# Recognition of ribosomal protein bL25 by a nanobody

The starting design is a 122-residue nanobody that lies across the β-strands of large ribosomal subunit protein bL25 from Francisella tularensis subsp. holarctica, with its CDR3 reaching a neighboring helix. All structures and binding effects described here are computed, and none has been measured.

Target sequence: MANFVLKAEKREDLGTGASRRLRRAGKIPAVIYGGEKEAVSVLLDHDKVLHSTEDKEFFSSEITLDIDGKQEKVIIKALQRHPYKVKLIHADFMRV

Starting nanobody: QVQLQESGGGLVQPGGSLRLSCAASGFTGDVLITSWVRQAPGEGREWVSYIVVLVDEPYYARSVKGRFTIARDNVKNTLYLLMDSLKSDDTAVYYCARDTVDFETGVIRKHWGQGTQVTVSS

Structure prediction before any mutation:
Amino acid sequence: MANFVLKAEKREDLGTGASRRLRRAGKIPAVIYGGEKEAVSVLLDHDKVLHSTEDKEFFSSEITLDIDGKQEKVIIKALQRHPYKVKLIHADFMRV
Amino acid sequence: QVQLQESGGGLVQPGGSLRLSCAASGFTGDVLITSWVRQAPGEGREWVSYIVVLVDEPYYARSVKGRFTIARDNVKNTLYLLMDSLKSDDTAVYYCARDTVDFETGVIRKHWGQGTQVTVSS
Repeated sequence: MANFVLKAEKREDLGTGASRRLRRAGKIPAVIYGGEKEAVSVLLDHDKVLHSTEDKEFFSSEITLDIDGKQEKVIIKALQRHPYKVKLIHADFMRV
Repeated sequence: QVQLQESGGGLVQPGGSLRLSCAASGFTGDVLITSWVRQAPGEGREWVSYIVVLVDEPYYARSVKGRFTIARDNVKNTLYLLMDSLKSDDTAVYYCARDTVDFETGVIRKHWGQGTQVTVSS
């Protein structure tokens, strides 16, 4: 069953550049917005998101984002893909 | 060297209007979110409005919805906040903020301006 759950982490504001790069490897940046709340920038696992997009229901379904242990229900509103590679660049999720 | 520089604040009577500007310079990453945040004396920061850049959609805090309008001018690289029907509760320092990403490295950063004072007083 297409029960979409994605783990997300809030962006790292502090730390060394090398430490940040290691934590961001294989990650895709995303924005979570709407719901009369402040927008937040997060990182998701690139390959997990890419795999989810192989099911077309992903684009029409509610998605549960687990943001550092807190869950939010969202829909995907935009997805930017790399023009030359099989690679996701960034995603936007709107709170429902 | 990245900079966000706010202007347009001042003293205004209740019911009045102001236009805030935030000029951006020196940015090399892509912009994810551009926003206004305010801080009243002795209080924490309160988000006011933001644009999610990829979808080009504005969002407003409940306290300002219907009175404030956020807008971007991409040619001038400037964010605006048009404030109408101002109330004493709107008195605060207004900051613009910008969340950027370098898609090559995945580094996300939040940048802040210095702030501009808005005072609503009779």

Numbering is sequential along each chain and follows no antibody scheme. In the binder's CDR2, Tyr50, Val52 and Tyr59 gather around target Tyr33, and Leu54 rests on target His90 and Asp92. Leu32 and Ile33 of CDR1 cover target Val31, while framework Trp47, Arg62 and Lys65 meet the target loop around Glu36. In CDR3, Val101, Phe103 and Ile108 surround target Pro29, and Arg109 and Lys110 lie near target arginines. Each mutant is made from, and compared with, the best design so far, called the template.

1. K110E leaves predicted affinity about the same, and the template stands. The binder's Lys110 pairs with target Glu38 but sits close to the like charge of target Arg11. Glutamate gives up the first partner and forms a salt bridge with the second, an exchange that appears to come out even.

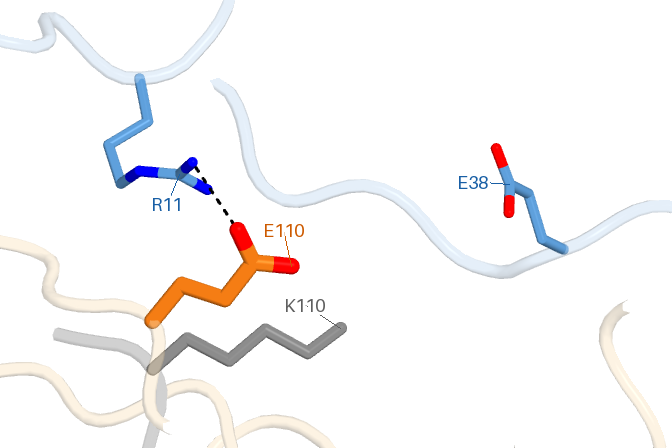
K110E beside target Arg11 and Glu38, with the old side chain gray, the new one orange and target residues blue. In every panel, a dashed line is a polar contact in that particular model; some don't hold up in repeat predictions, and the text doesn't count them.

2. R109E is about as likely to bind as the template, by the model, and is not kept. Reversing this CDR3 charge replaces an unfavorable approach to target Arg20 with a salt bridge, and the backbone of binder Ile108 gains hydrogen bonds to target Arg11 and Arg24. These apparently better contacts do not explain the flat result.

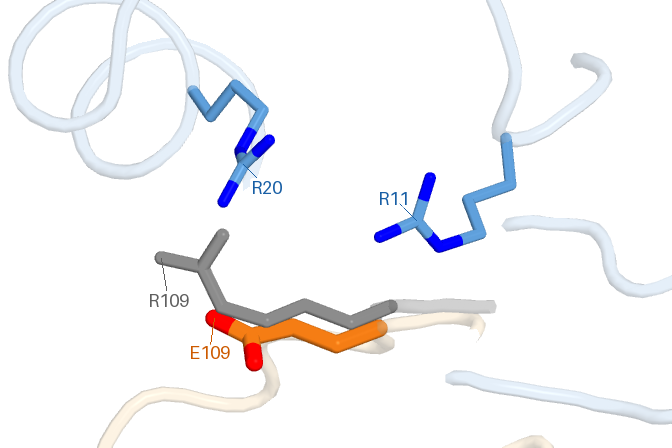
R109E with target Arg11 and Arg20.

3. V107D/I108F is expected to have little effect on affinity, so neither edit is retained. In CDR3, Asp107 forms a salt bridge with target Arg20, where valine only grazed Arg24. Phe108 keeps target Arg11, Pro29 and Ser41 as neighbors and trades Leu43 for Val42. Losses elsewhere, including the contact of binder Leu54 with target His90, may offset any gain.

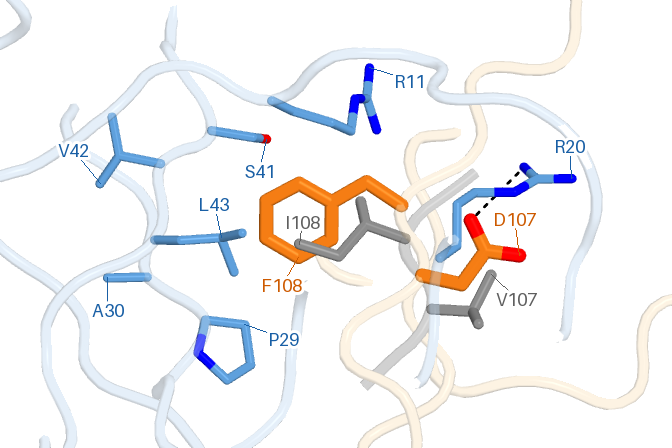
V107D/I108F among target Arg11, Arg20, Pro29 and Ser41 to Leu43.

4. With F103V, predicted affinity again hardly moves, and the template stays. The binder's phenylalanine lies against target Pro29, Ile89 and His90, whereas valine scarcely reaches Ile89. The nanobody shifts, losing its CDR1 packing on target Val31 and finding CDR3 contacts with target Ser19 and Leu14, which may compensate.

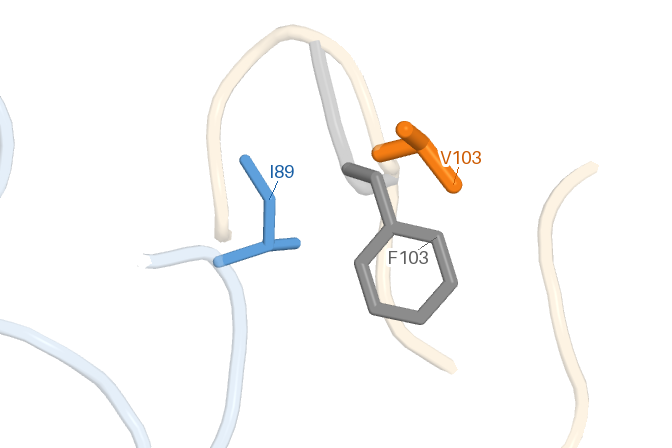
F103V near target Ile89, with the old binder laid onto the new pose.

5. Y50W/K110W is far less likely to bind, by the model, and is discarded. In the template, binder Tyr50 fits against target Tyr33, Glu38 and Ala39 and hydrogen-bonds to the backbone of Gly34 and Lys37. Tryptophan is bulkier and lacks the hydroxyl, so it plausibly disrupts this site. The mutant cannot be placed reliably on the target, however, and either edit could be responsible.

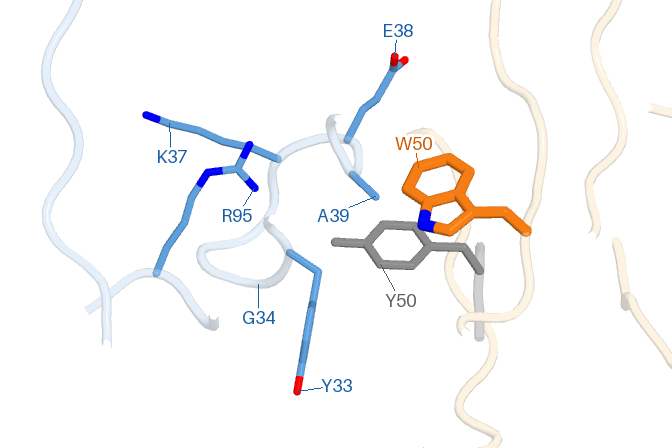
Y50W with target Tyr33, Gly34, Lys37, Glu38 and Ala39.

6. K110D is expected to reduce affinity slightly, and lysine stays. Aspartate still touches target Arg11, but it loses the salt bridge to target Glu38 and makes no replacement. Since glutamate does bridge to Arg11 and breaks even, the shorter reach of aspartate may account for the difference. Binder Leu54 also comes away from target His90.

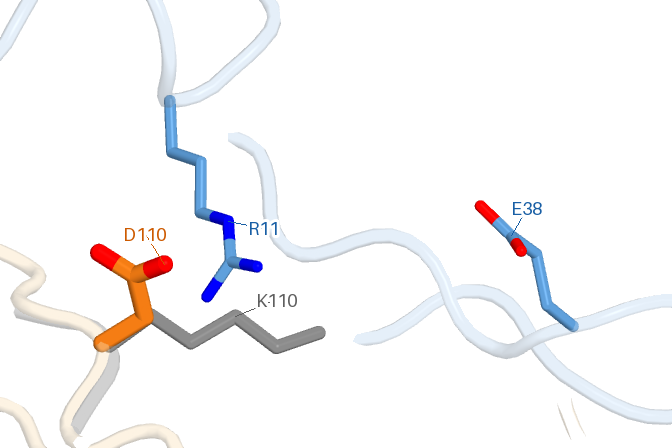
K110D with target Arg11 and Glu38.

7. V107Y is expected to enhance affinity slightly, and this mutant becomes the template. Valine at this CDR3 position only brushes target Arg24, while tyrosine extends over target Asp13, Arg20 and Arg24. An aromatic ring can lie along an arginine side chain, and the broader contact probably supplies the small gain.

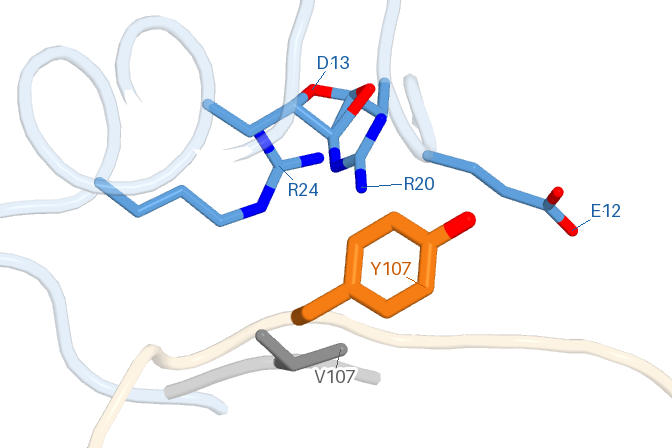
V107Y with target Glu12, Asp13, Arg20 and Arg24.

8. V52P/T105D is more likely to bind, by the model, and both edits enter the template. In CDR2, Pro52 rests on target Tyr33 as valine did and may stiffen the loop; nearby Val55 and Glu57 now engage target Lys77. In CDR3, Thr105 lay against target Arg21, whereas Asp105 forms a salt bridge with Arg20 and hydrogen-bonds through its backbone to Arg24. This mutant alone cannot apportion the credit.

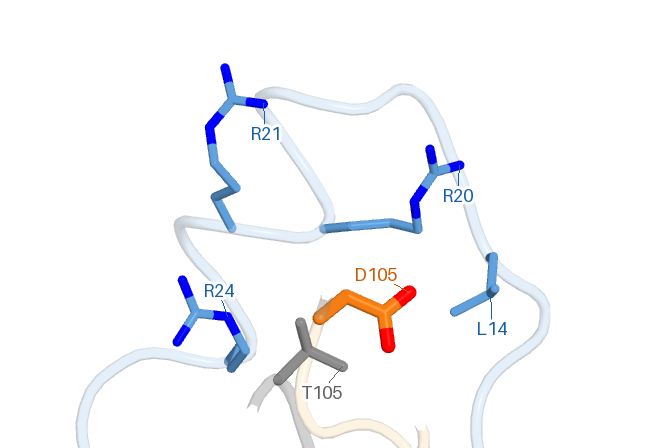
T105D with target Leu14, Arg20, Arg21 and Arg24.

9. D30S/D105T brings no clear change in predicted affinity and is set aside. Asp30 of CDR1 only skims target Gln80, Ile89 and His90, and serine finds no lasting partner. The restored Thr105 loses the salt bridge but still lies against target Arg20, and its backbone bonds to that of target Arg23. Binder Asp102 takes over the pairing with Arg20, perhaps making Asp105 dispensable.

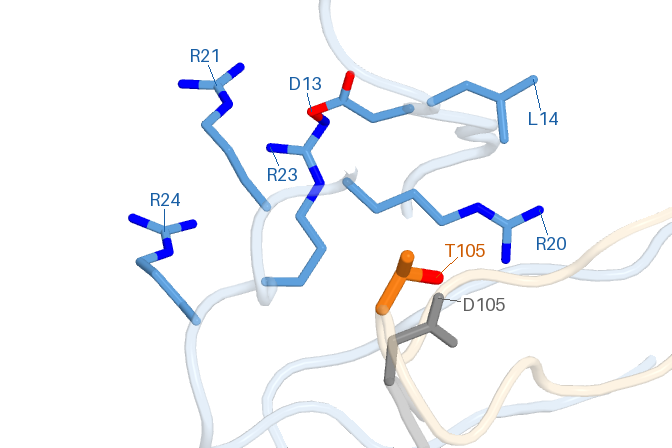
D105T with target Arg20, Arg21, Arg23 and Arg24.

10. V101F makes the nanobody slightly more likely to bind, by the model, and is carried forward. Valine at this CDR3 position touches target Pro29, while phenylalanine spans both Pro29 and Leu43. Binder Leu32 also closes onto Pro29. Fuller coverage of this nonpolar patch is the likely benefit, although CDR3 hydrogen bonds to the target helix rearrange as well.

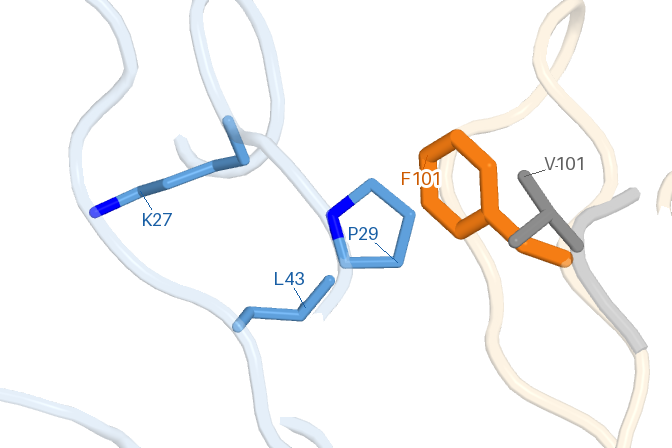
V101F with target Lys27, Pro29 and Leu43.

11. I108W is expected to leave affinity much as it is, and isoleucine remains. The binder's Ile108 lies along target Ser41, Val42 and Leu43. Tryptophan keeps Ser41, reaches Arg11, Pro29 and Val31, and hydrogen-bonds to the backbone of Val42. Binder Leu32, Leu54 and Tyr107 all give up contacts, so the larger ring may simply redistribute the interactions.

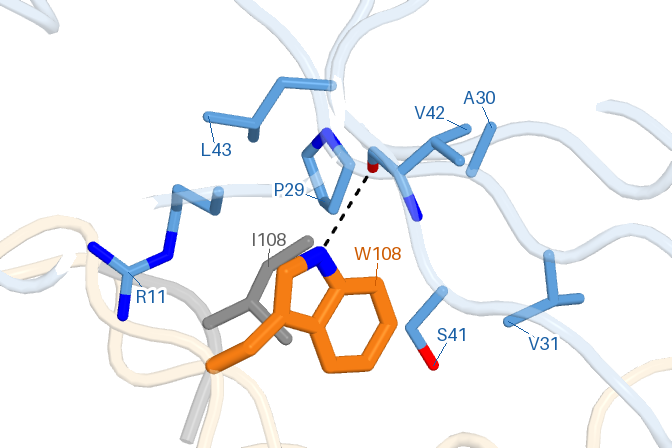
I108W among target Arg11, Pro29, Val31 and Ser41 to Leu43.

12. D105T, now on its own, is about as likely to bind as the template, by the model, and is not adopted. In this template, binder Asp105 has only glancing contact with target Arg21 and Arg24, and threonine sits just as loosely by Arg20 and Arg24. That points to Pro52 as the likelier source of the gain in mutant 8, though the background has since changed.

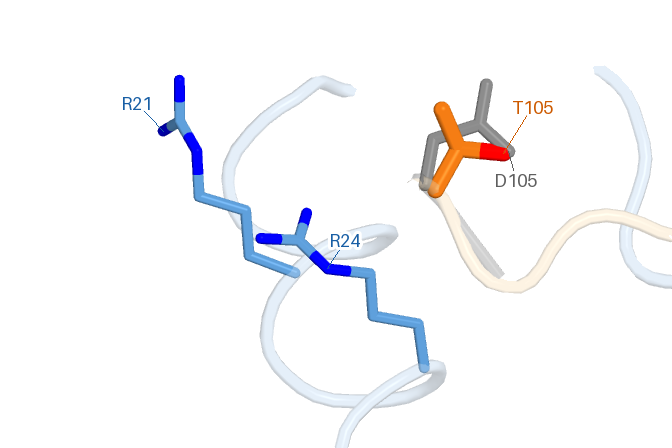
D105T with target Arg21 and Arg24.

13. V31S has essentially no effect on predicted affinity, and the template is unchanged. Val31 of CDR1 has no consistent partner on the target, and serine only just reaches His90. Some contacts shift elsewhere, but the position itself seems too peripheral for the change in polarity to matter.

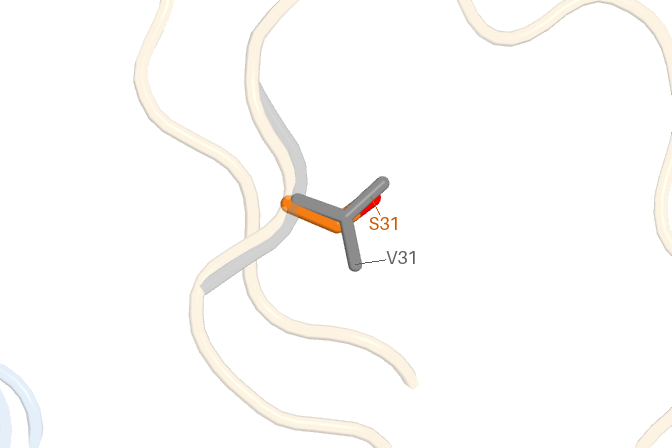
V31S, with no target residue close enough to be drawn.

14. P52F is expected to reduce affinity greatly, so proline stays. The binder's compact Pro52 sits against target Tyr33, and with phenylalanine no dependable bound arrangement emerges. Because both valine and proline fit here, the simplest inference is that the site lacks room for an aromatic ring. A change in CDR2 conformation may contribute.

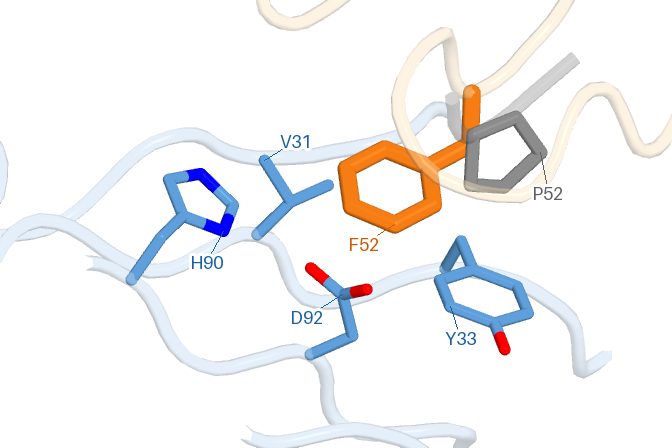
P52F with target Val31, Tyr33, His90 and Asp92.

15. By the model, L54S/E57Y is less likely to bind, and it is dropped. Binder Leu54 covers target Ala78, Leu79, Gln80, His90 and Asp92, whereas serine offers only a hydrogen bond to Asp92. Binder Glu57 pairs with target Lys77, whereas tyrosine holds no stable contact. CDR2 thus loses both packing and a salt bridge, and their separate costs are unknown.

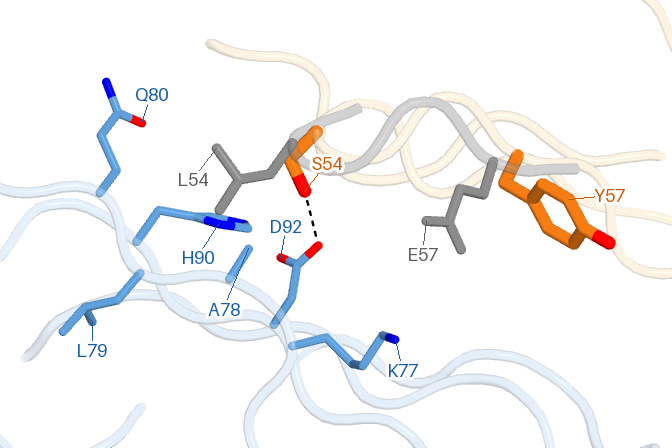
L54S/E57Y with target Lys77 to Gln80, His90 and Asp92.

16. The reversion Y107V leaves expected affinity about level, and the template keeps tyrosine. Valine loses the contact with target Glu12 and the hydrogen bond to Arg20, but it still lies against Arg24, and the backbone of binder Asp105 regains its bond to that arginine. The slight advantage of tyrosine in mutant 7 therefore seems to depend on the surrounding sequence.

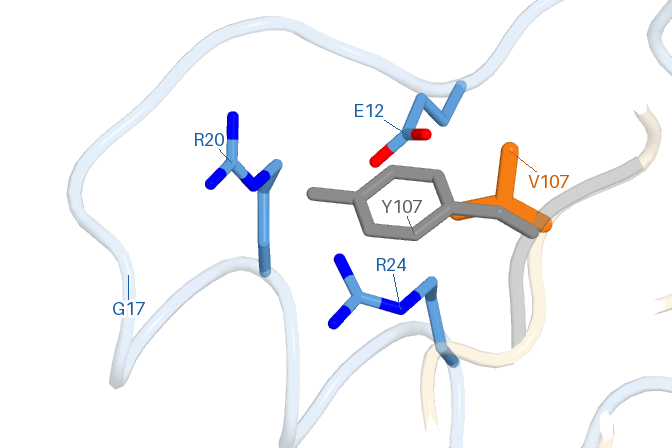
Y107V with target Glu12, Gly17, Arg20 and Arg24.

The best design is mutant 10, which carries V52P/V101F/T105D/V107Y. By the model, it is far more likely to bind than the starting nanobody, and its interface is predicted with confidence.

Final sequence: QVQLQESGGGLVQPGGSLRLSCAASGFTGDVLITSWVRQAPGEGREWVSYIPVLVDEPYYARSVKGRFTIARDNVKNTLYLLMDSLKSDDTAVYYCARDTFDFEDGYIRKHWGQGTQVTVSS

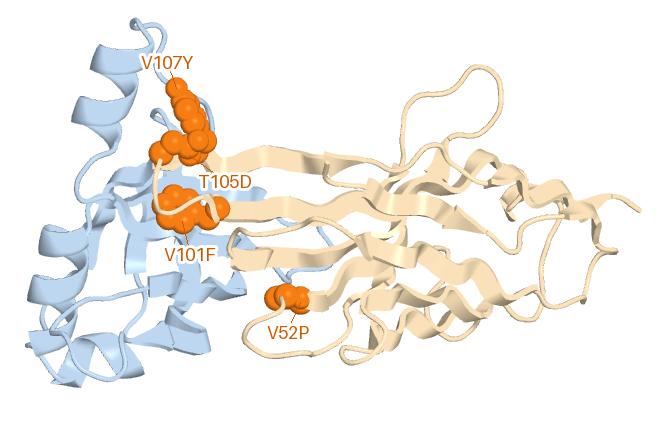
The whole final complex, with the target pale blue, the binder pale orange and the side chains that differ from the start as orange spheres.

The predictions favor a binder whose CDR2 fits closely around target Tyr33. That means tyrosine at binder position 50, bonded to the backbone of the adjoining target loop, a compact residue such as proline at 52, and Tyr59 alongside. Binder Leu54 supplies nonpolar packing near target His90, and Glu57 complements target Lys77. Framework Trp47 and Arg62 hold the loop around target Glu36, although no mutant tests them.

In CDR3, the predictions modestly favor an aromatic side chain at 101 over target Pro29 and Leu43, and they accept hydrophobic residues of several sizes at 108. The positions facing the target's arginine-rich helix are permissive: aspartate or threonine serves at 105, and tyrosine at 107 offers at most a small edge. Added salt bridges to target Arg11 or Arg20 bring no reliable predicted gain. The changes to avoid are a bulky ring at 52, paired tryptophans at 50 and 110, the joint loss of Leu54 and Glu57 and, less seriously, aspartate at 110.